# An antibody Fv against a Lachnospiraceae excisionase family protein

## The site

A surface that mixes exposed hydrocarbon with charged side chains and free backbone groups poses a chemical problem: a binder must cover the nonpolar parts without leaving the polar ones stripped of water and unpaired. The target here, an excisionase family DNA binding protein from Lachnospiraceae, presented such a surface across its helices and loops. All structures were models, and every statement about binding is a prediction drawn from them, with nothing measured.

Target sequence: MKTVVNETIKKEVSNSALTMTMDDFIGYIGAGKHTANKIVEQAKAKIYIGRRVLINMEKVKDYLNDISE

Starting antibody Fv: VH: EVQLVESGGGLVQPGGSLRLSCVASGLTLENSAMSWVRQAPGKGLEWVSAINVKIDLTYYSDSVKGRFTISRDSSMNTLYLQMDSLRVEDTAVYFCARNPRRPSSSSSSSRKIFGYWGQGTLVTVSS VL: QSVVTQPPSVSAAPGQKVTISCSGGSFKNPLYTVSWYQQLPGTAPKLLIYDNNRPSSGIPDRFSGSKSGTSATLDITGLQTGDEADYYCGTYDVIILKLVFGGGTKLTVL

In silico complex, binder last:
């Protein structure tokens, strides 16, 4: 049942990190879509909920911290 | 030893321009997140602008957006702040700073470099 | 736009403990961290505490920070006359590199 899987995924996201849609993330960082996608892919921050994609902001935070010295 | 040395401050009339420089040693700007922070005489600290050099993203406070431009020259290991359309309220000591960084367990470097500040350069905007 | 609030001054005697408070609604956001800065008279600010409670390099352990809810504190134990300075808290958003400072707290060591 897809409903059961969706509930489990939502619970895991709720327990671990703040999330955003990609559109909200683009607005948040003030970057173009290409740059935003590259950051999200490098951070491995996508969360799939059915056809929807959310961005795990804790993974983005860790990635941006780690690319600095 | 990490050093950040600001220069380029001075006296300028309202509507004028200045370019501030911050020369870094002991760290590589290419791998750094850097900020400009200012302090008006007798006042508190105010963040002005920042850059994440590696991903080439820049950020500005609302008070300076559209008038100031942060940039860098990695070959000279130097951070810049171009200040245009200056106003009296821009009068302040301007500090260059390296943003704080959490140590990473995956880092090959054992040296930790955290939140360093320069000594500042004074900008006075007055008729 | 977030507001970060500090008391304008605190005082304590040498050898005692002082607590400097800092509050802001943005502190509830897990993407924001709290940092603390010391500015001795006539000098540039110096980072004391970052990521809520991590000491910066070379900072003695008598300086400690914490964050809970909308509040953060800097504790200074074993107070010394050389600790007399302005202390700023600030929120740091590591993603967009934005810093928002409190108004500062003047510490007087009597």

Residues are numbered sequentially along each chain shown, not by an antibody convention. In each round a script edited the template, meaning the best design up to that point, and the variant was compared with it.

## The heavy-chain loops and the target's C-terminal end

In round 1, lysine in place of heavy-chain Arg101 made for a better predicted binder. Like the arginine, it hydrogen-bonded to the backbone of target Asn65 and Ser68 and lay against Ser68 and Glu69. Either cation could serve these backbone groups, and the unchanged contacts did not explain the gain. This variant became the template.

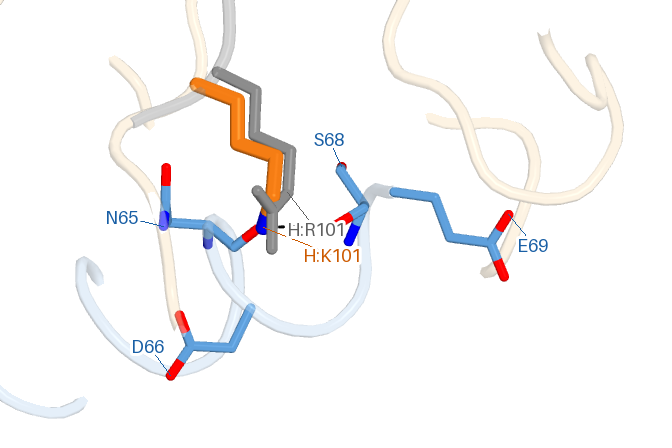
Lysine in place of heavy-chain Arg101 near target Asn65, Ser68 and Glu69, with the old side chain gray, the new one orange and target residues blue. These views use one predicted model apiece and draw its polar contacts as dashes; the discussion ignores those that don't recur across predictions.

Round 2 put isoleucine in place of heavy-chain Asn52 and glutamate in place of heavy-chain Arg102, and was predicted to leave the antibody less able to bind. Ile52 packed against target Ile67, which the asparagine had only grazed. Glu102 kept a backbone hydrogen bond to target Asn65 but lost the arginine's salt bridge to target Asp62, while heavy-chain Lys54 and Leu57 lost their packing. An acid near Asp62 was a plausible liability, although neither edit was tested alone.

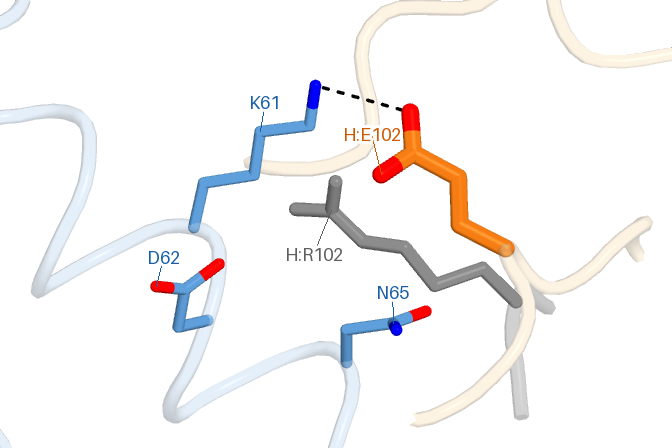
Glutamate in place of heavy-chain Arg102, with target Lys61, Asp62 and Asn65.

Carrying isoleucine in place of heavy-chain Ser104, the round 3 variant formed a weaker modeled interaction than the template. Both side chains rested against target Asp66. Hydrocarbon offers a carboxylate no polar partner, which may explain why the small hydroxyl-bearing residue did better.

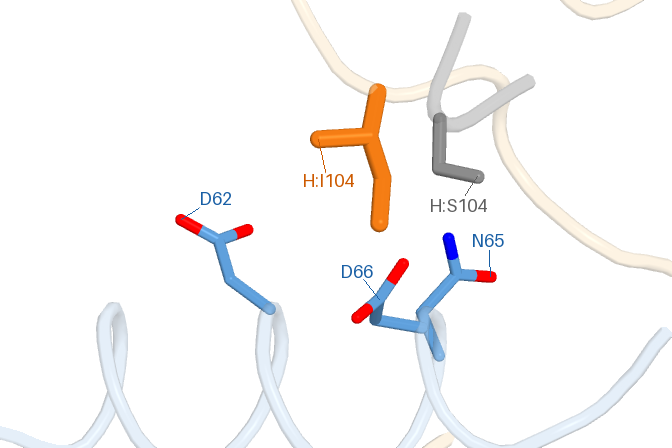
Isoleucine in place of heavy-chain Ser104, with target Asp62, Asn65 and Asp66.

In round 4, alanine in place of heavy-chain Asn52 and arginine in place of heavy-chain Lys101 made for a far worse predicted binder, with no reliable placement on the target. The variant amounted to the starting design plus Ala52. Since that design had bound in the model with Arg101, suspicion fell on the alanine, even though Asn52 only brushed target Leu64 and Ile67.

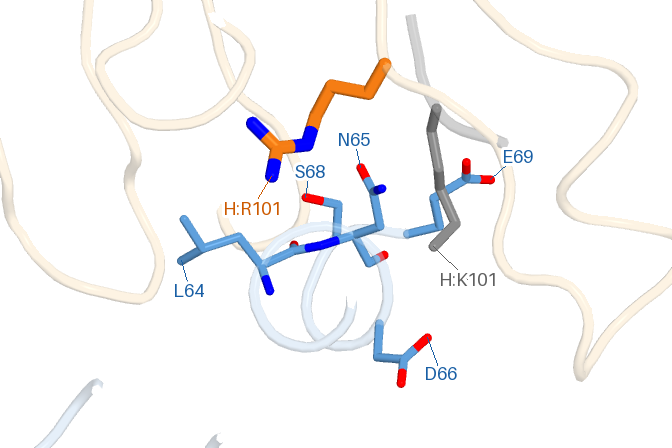
Arginine in place of heavy-chain Lys101, with target Leu64, Asn65, Asp66, Ser68 and Glu69.

Tyrosine in place of heavy-chain Lys54, in round 5, was expected to leave the antibody less able to bind. The ring packed against target Ile67 just as the lysine had. It gained no new partner, and the contacts gave no clear reason for the decline.

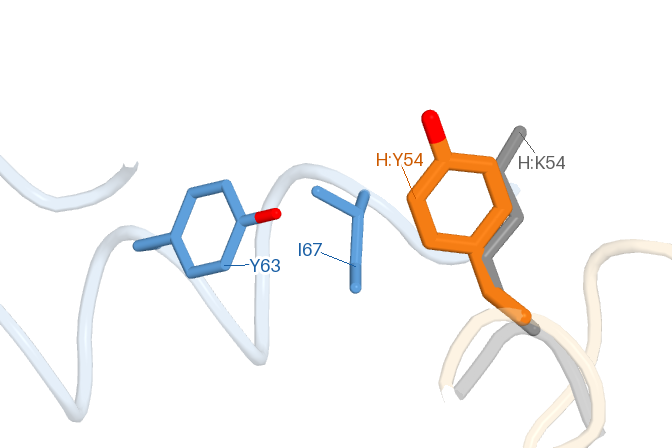
Tyrosine in place of heavy-chain Lys54, with target Tyr63 and Ile67.

## The helical face and its flanks

With aspartate in place of light-chain Ile95, the round 6 variant formed a far weaker predicted interaction than the template and could not be positioned with confidence. The isoleucine, in CDR-L3, had packed against target Tyr28, Lys61 and Leu64. A carboxylate in this largely nonpolar setting would probably pay a desolvation cost that the nearby lysine could not repay.

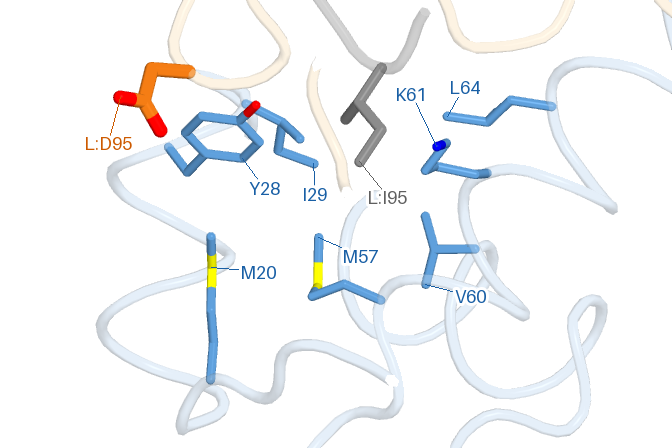
Aspartate in place of light-chain Ile95, laid onto the earlier design's pose, with target Tyr28, Met57, Lys61 and Leu64.

Round 7 combined phenylalanine in place of heavy-chain Asn31, isoleucine in place of light-chain Val94 and tyrosine in place of light-chain Ile95, which made for a better predicted binder. Phe31 preserved the packing and backbone-to-backbone hydrogen bond with target Glu69. Ile94 extended the valine's contact with target Lys61 to Leu64 and Asn65. Tyr95 gave up Leu64 but covered target Tyr28, Met57, Val60 and Lys61, and hydrogen-bonded to the Met57 backbone.

Elsewhere, heavy-chain Ile55 reached target Ile67, while heavy-chain Leu57 left target Ala31 and light-chain Pro30 lost a backbone hydrogen bond to target Lys61. Fuller coverage of the helix was a likely source of the gain, but no single edit could be credited. All three entered the template.

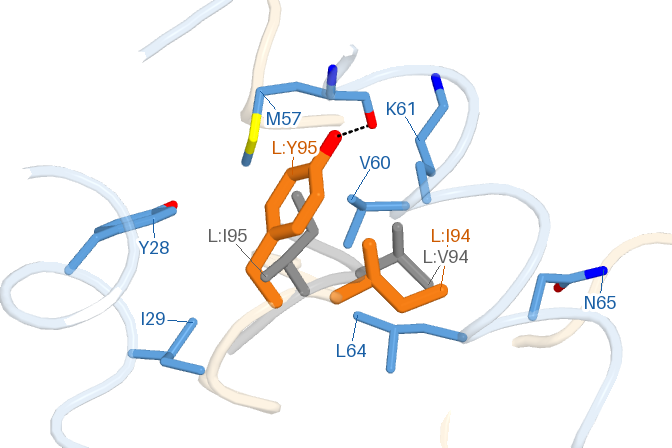
Isoleucine in place of light-chain Val94 and tyrosine in place of light-chain Ile95, with target Tyr28, Met57, Val60, Lys61, Leu64 and Asn65.

In round 8, aspartate in place of heavy-chain Asn52 was predicted to leave the antibody far less able to bind, and no dependable complex emerged. The asparagine had made only marginal contact with target Ile67. Because the two side chains are nearly the same shape, the cause was probably the new charge beside a nonpolar residue, or the loss of an amide that supported the loop.

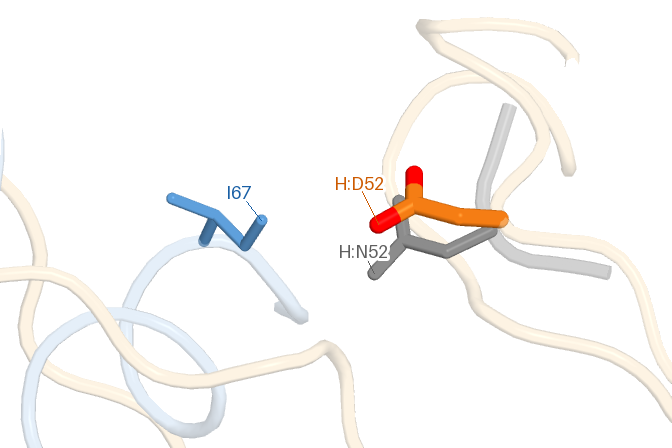
Aspartate in place of heavy-chain Asn52, laid onto the earlier design's pose, with target Ile67.

Round 9 placed proline at heavy-chain Phe31, aspartate at heavy-chain Tyr59 and arginine at light-chain Pro30. The modeled interaction was far weaker than the template's, and its geometry was uncertain. Proline lacks a backbone NH and could have disrupted the bond to target Glu69. Aspartate could hardly reproduce the reach of Tyr59, which packed on target Ile29 and bonded to its backbone, and arginine brought charge to a position that skimmed target Leu18. Any of these could have been responsible.

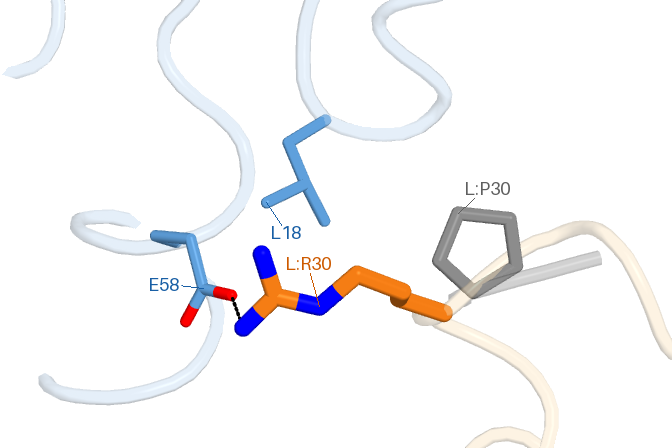
Arginine in place of light-chain Pro30, with target Leu18 and Glu58.

In round 10, glutamine in place of heavy-chain Phe31, proline in place of heavy-chain Lys54 and isoleucine in place of light-chain Leu31 made for a far worse predicted binder with no trustworthy pose. The original residues had contacted, respectively, target Glu69, Ile67, and Leu18 with Met57. Proline may have distorted CDR-H2, or the branching of isoleucine may have fitted poorly, but the effects could not be separated.

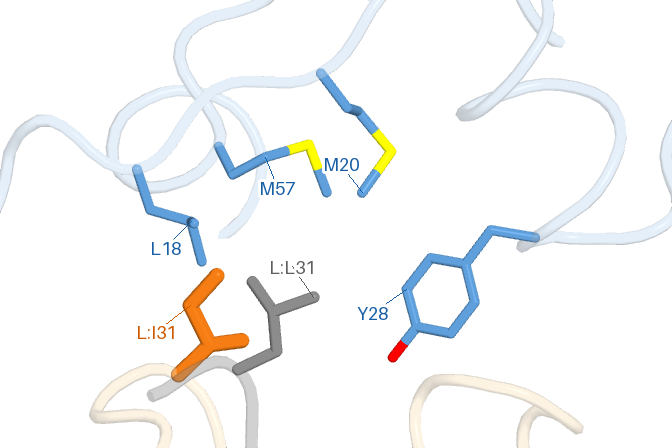
Isoleucine in place of light-chain Leu31, laid onto the earlier design's pose, with target Leu18, Met20, Tyr28 and Met57.

## The third loops and their neighbors

Serine in place of heavy-chain Phe114, in round 11, was predicted to leave the antibody better able to bind. Neither residue made steady contact with the target, so any benefit was presumably indirect, perhaps through the conformation of CDR-H3. Ser114 was carried into the template.

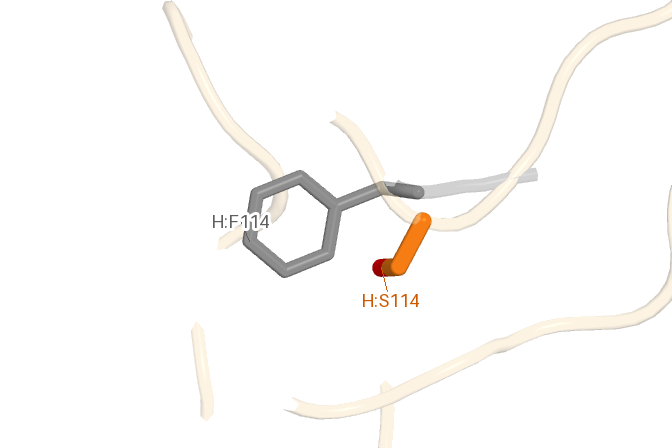
Serine in place of heavy-chain Phe114, with no target residue close enough to be drawn.

Carrying glycine in place of light-chain Asp93, the round 12 variant formed a far weaker predicted interaction than the template and lacked a credible bound position. The aspartate had both packed against target Tyr28 and hydrogen-bonded to it. A carboxylate is a good acceptor for a phenolic hydroxyl; glycine removed that group and may also have loosened CDR-L3.

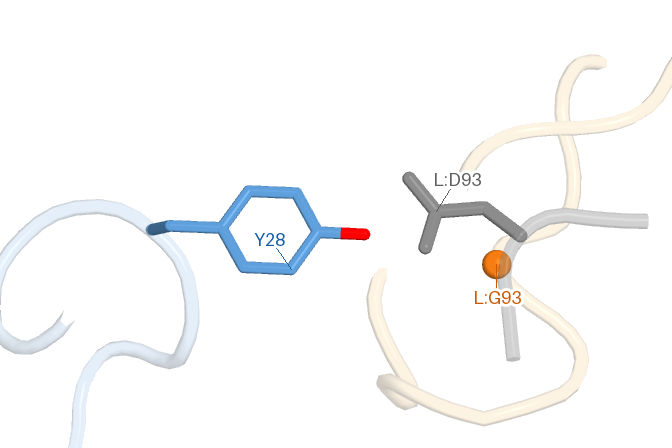
Glycine in place of light-chain Asp93, with target Tyr28.

Round 13 introduced histidine in place of heavy-chain Asn52, proline in place of heavy-chain Leu57 and histidine in place of light-chain Tyr95. These made for a far worse predicted binder that could not be placed reliably. Asn52 had only grazed target Ile67 and Ser68, and Leu57 had done likewise at target Ala31, Thr35 and Ile39. The smaller, more polar histidine was unlikely to match the coverage of Tyr95 or its bond to target Met57, although the CDR-H2 edits could equally have contributed.

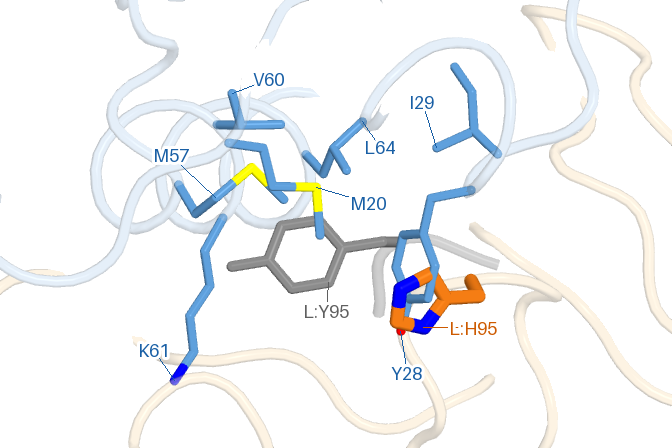
Histidine in place of light-chain Tyr95, laid onto the earlier design's pose, with target Tyr28, Met57, Val60 and Lys61.

## The surfaces around target Ile67 and Tyr28

In round 14, leucine in place of heavy-chain Ile55 and valine in place of light-chain Tyr32 were expected to leave the antibody better able to bind. Ile55 had packed on target Ile39 alone in the template, whereas Leu55 spanned Ile39 and Ile67, a natural match of aliphatic surfaces. Val32 lost the tyrosine's faint contact with target Tyr28. The leucine offered the more visible explanation but was not tested separately, and both edits joined the template.

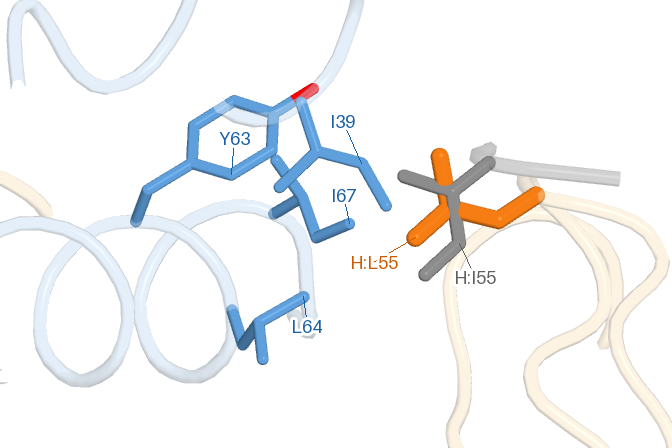
Leucine in place of heavy-chain Ile55, with target Ile39, Tyr63, Leu64 and Ile67.

With methionine in place of heavy-chain Asn52, the round 15 variant formed a predicted interaction that roughly matched the template's. Methionine turned a glancing contact with target Ile67 into real packing, without a net benefit. The position evidently tolerated a flexible, uncharged side chain, and the template kept Asn52.

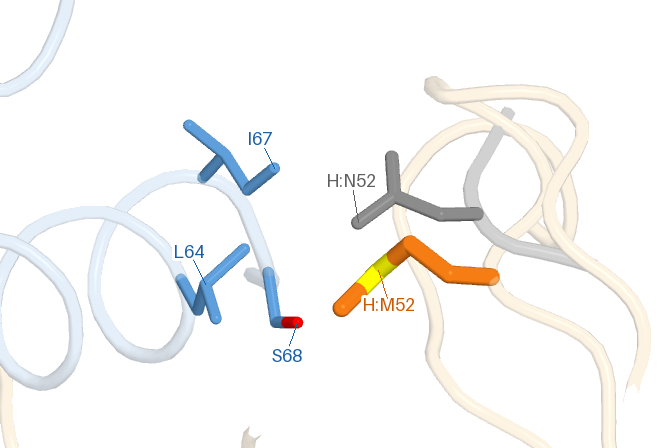
Methionine in place of heavy-chain Asn52, with target Leu64, Ile67 and Ser68.

In round 16, phenylalanine in place of heavy-chain Asn52, tyrosine in place of heavy-chain Leu57 and valine in place of light-chain Pro30 made for a far worse predicted binder. Phe52 packed on target Leu64 and Ile67, Tyr57 met target Ile39 where the leucine had met Thr35, and Val30 retained the contact with target Leu18. These contacts did not account for the loss. The new rings may have crowded CDR-H2, or CDR-L1 may have needed the rigidity of proline.

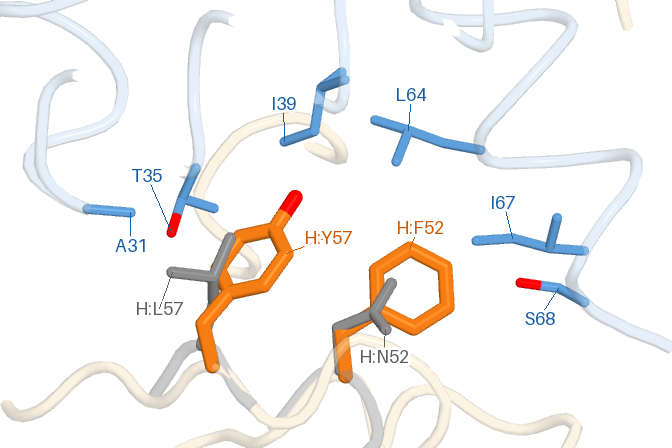
Phenylalanine in place of heavy-chain Asn52 and tyrosine in place of heavy-chain Leu57, with target Thr35, Ile39, Leu64 and Ile67.

Round 17 put tyrosine in place of heavy-chain Arg98, asparagine in place of heavy-chain Ile113 and phenylalanine in place of light-chain Tyr95, and was predicted to leave the antibody far less able to bind. Tyr98 lost the arginine's hydrogen bond to the backbone of target Glu69, and position 113 remained without steady contact. Phe95 kept the tyrosine's packing and added target Leu64 but, lacking a hydroxyl, lost the bond to target Met57.

Heavy-chain Phe31 also lost its hydrogen bond to Glu69, and heavy-chain Lys101 left target Ser68 for the backbone of target Ile67. Erosion of the backbone hydrogen bonds was a likely cause, though it could not be assigned to one edit.

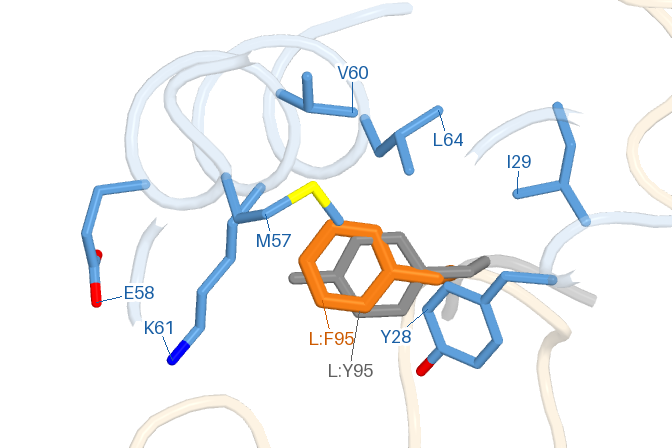
Phenylalanine in place of light-chain Tyr95, with target Tyr28, Met57, Val60, Lys61 and Leu64.

Carrying isoleucine in place of light-chain Asp93, the round 18 variant formed a far weaker modeled interaction than the template, with no convincing pose. Isoleucine supplied the bulk that glycine had lacked but could not hydrogen-bond to target Tyr28. The two results together suggested that the aspartate's polar group mattered more than simply filling the space.

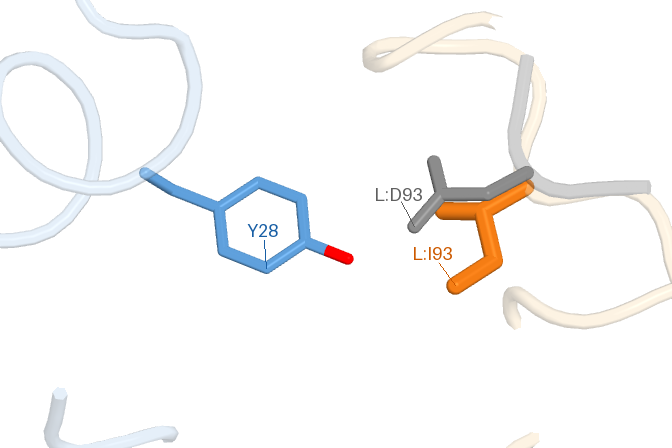
Isoleucine in place of light-chain Asp93, laid onto the earlier design's pose, with target Tyr28.

## The interface as a whole

The best design was the round 14 variant, which had a confidently modeled interface and was predicted to bind far better than the starting Fv. It carried heavy-chain Phe31, Leu55, Lys101 and Ser114, and light-chain Val32, Ile94 and Tyr95.

Final sequence: VH: EVQLVESGGGLVQPGGSLRLSCVASGLTLEFSAMSWVRQAPGKGLEWVSAINVKLDLTYYSDSVKGRFTISRDSSMNTLYLQMDSLRVEDTAVYFCARNPKRPSSSSSSSRKISGYWGQGTLVTVSS VL: QSVVTQPPSVSAAPGQKVTISCSGGSFKNPLVTVSWYQQLPGTAPKLLIYDNNRPSSGIPDRFSGSKSGTSATLDITGLQTGDEADYYCGTYDIYILKLVFGGGTKLTVL

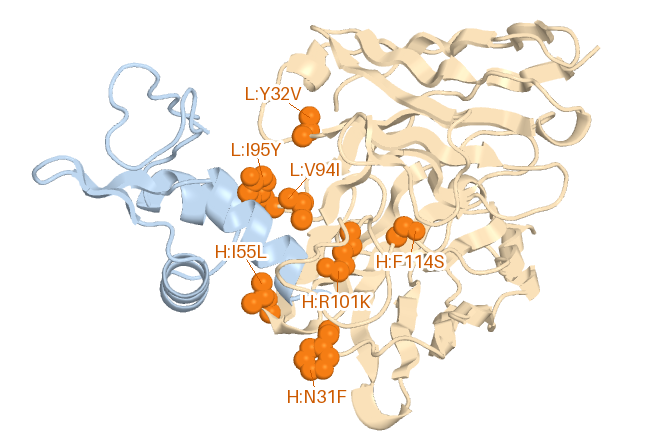
The whole final complex, with the target pale blue, the binder pale orange and the side chains that differ from the start as orange spheres.

The predictions favored broad nonpolar coverage secured by specific hydrogen bonds. On the light chain, this meant a large aromatic with a hydrogen-bond donor at position 95, spanning target Tyr28 to Lys61 and the Met57 backbone, and an acceptor such as Asp93 for Tyr28. Aliphatic Leu31, Ile94 and Ile96 covered the surrounding surface from target Leu18 to Leu64, and light-chain Asp51 formed a salt bridge with target Lys61.

On the heavy chain, the favored design used aliphatic Leu55 against target Ile39 and Ile67, and the long reach of Tyr59 to the backbone of target Ile29. Basic Arg98, Lys101 and Arg102, together with the backbone of position 31, held the target's C-terminal end from Asn65 to Glu69. Small polar serines were preferred at 104 and 114, and asparagine or methionine served at 52.

The predictions argued against an acid at light-chain 95 or heavy-chain 52, against removing the acceptor at light-chain 93, and against added bulk at heavy-chain 54 or 104. Less certainly, since these edits came in combinations, they disfavored an acid at heavy-chain 102, new prolines in the heavy-chain contact loops, and giving up hydrogen bonds to the target's backbone.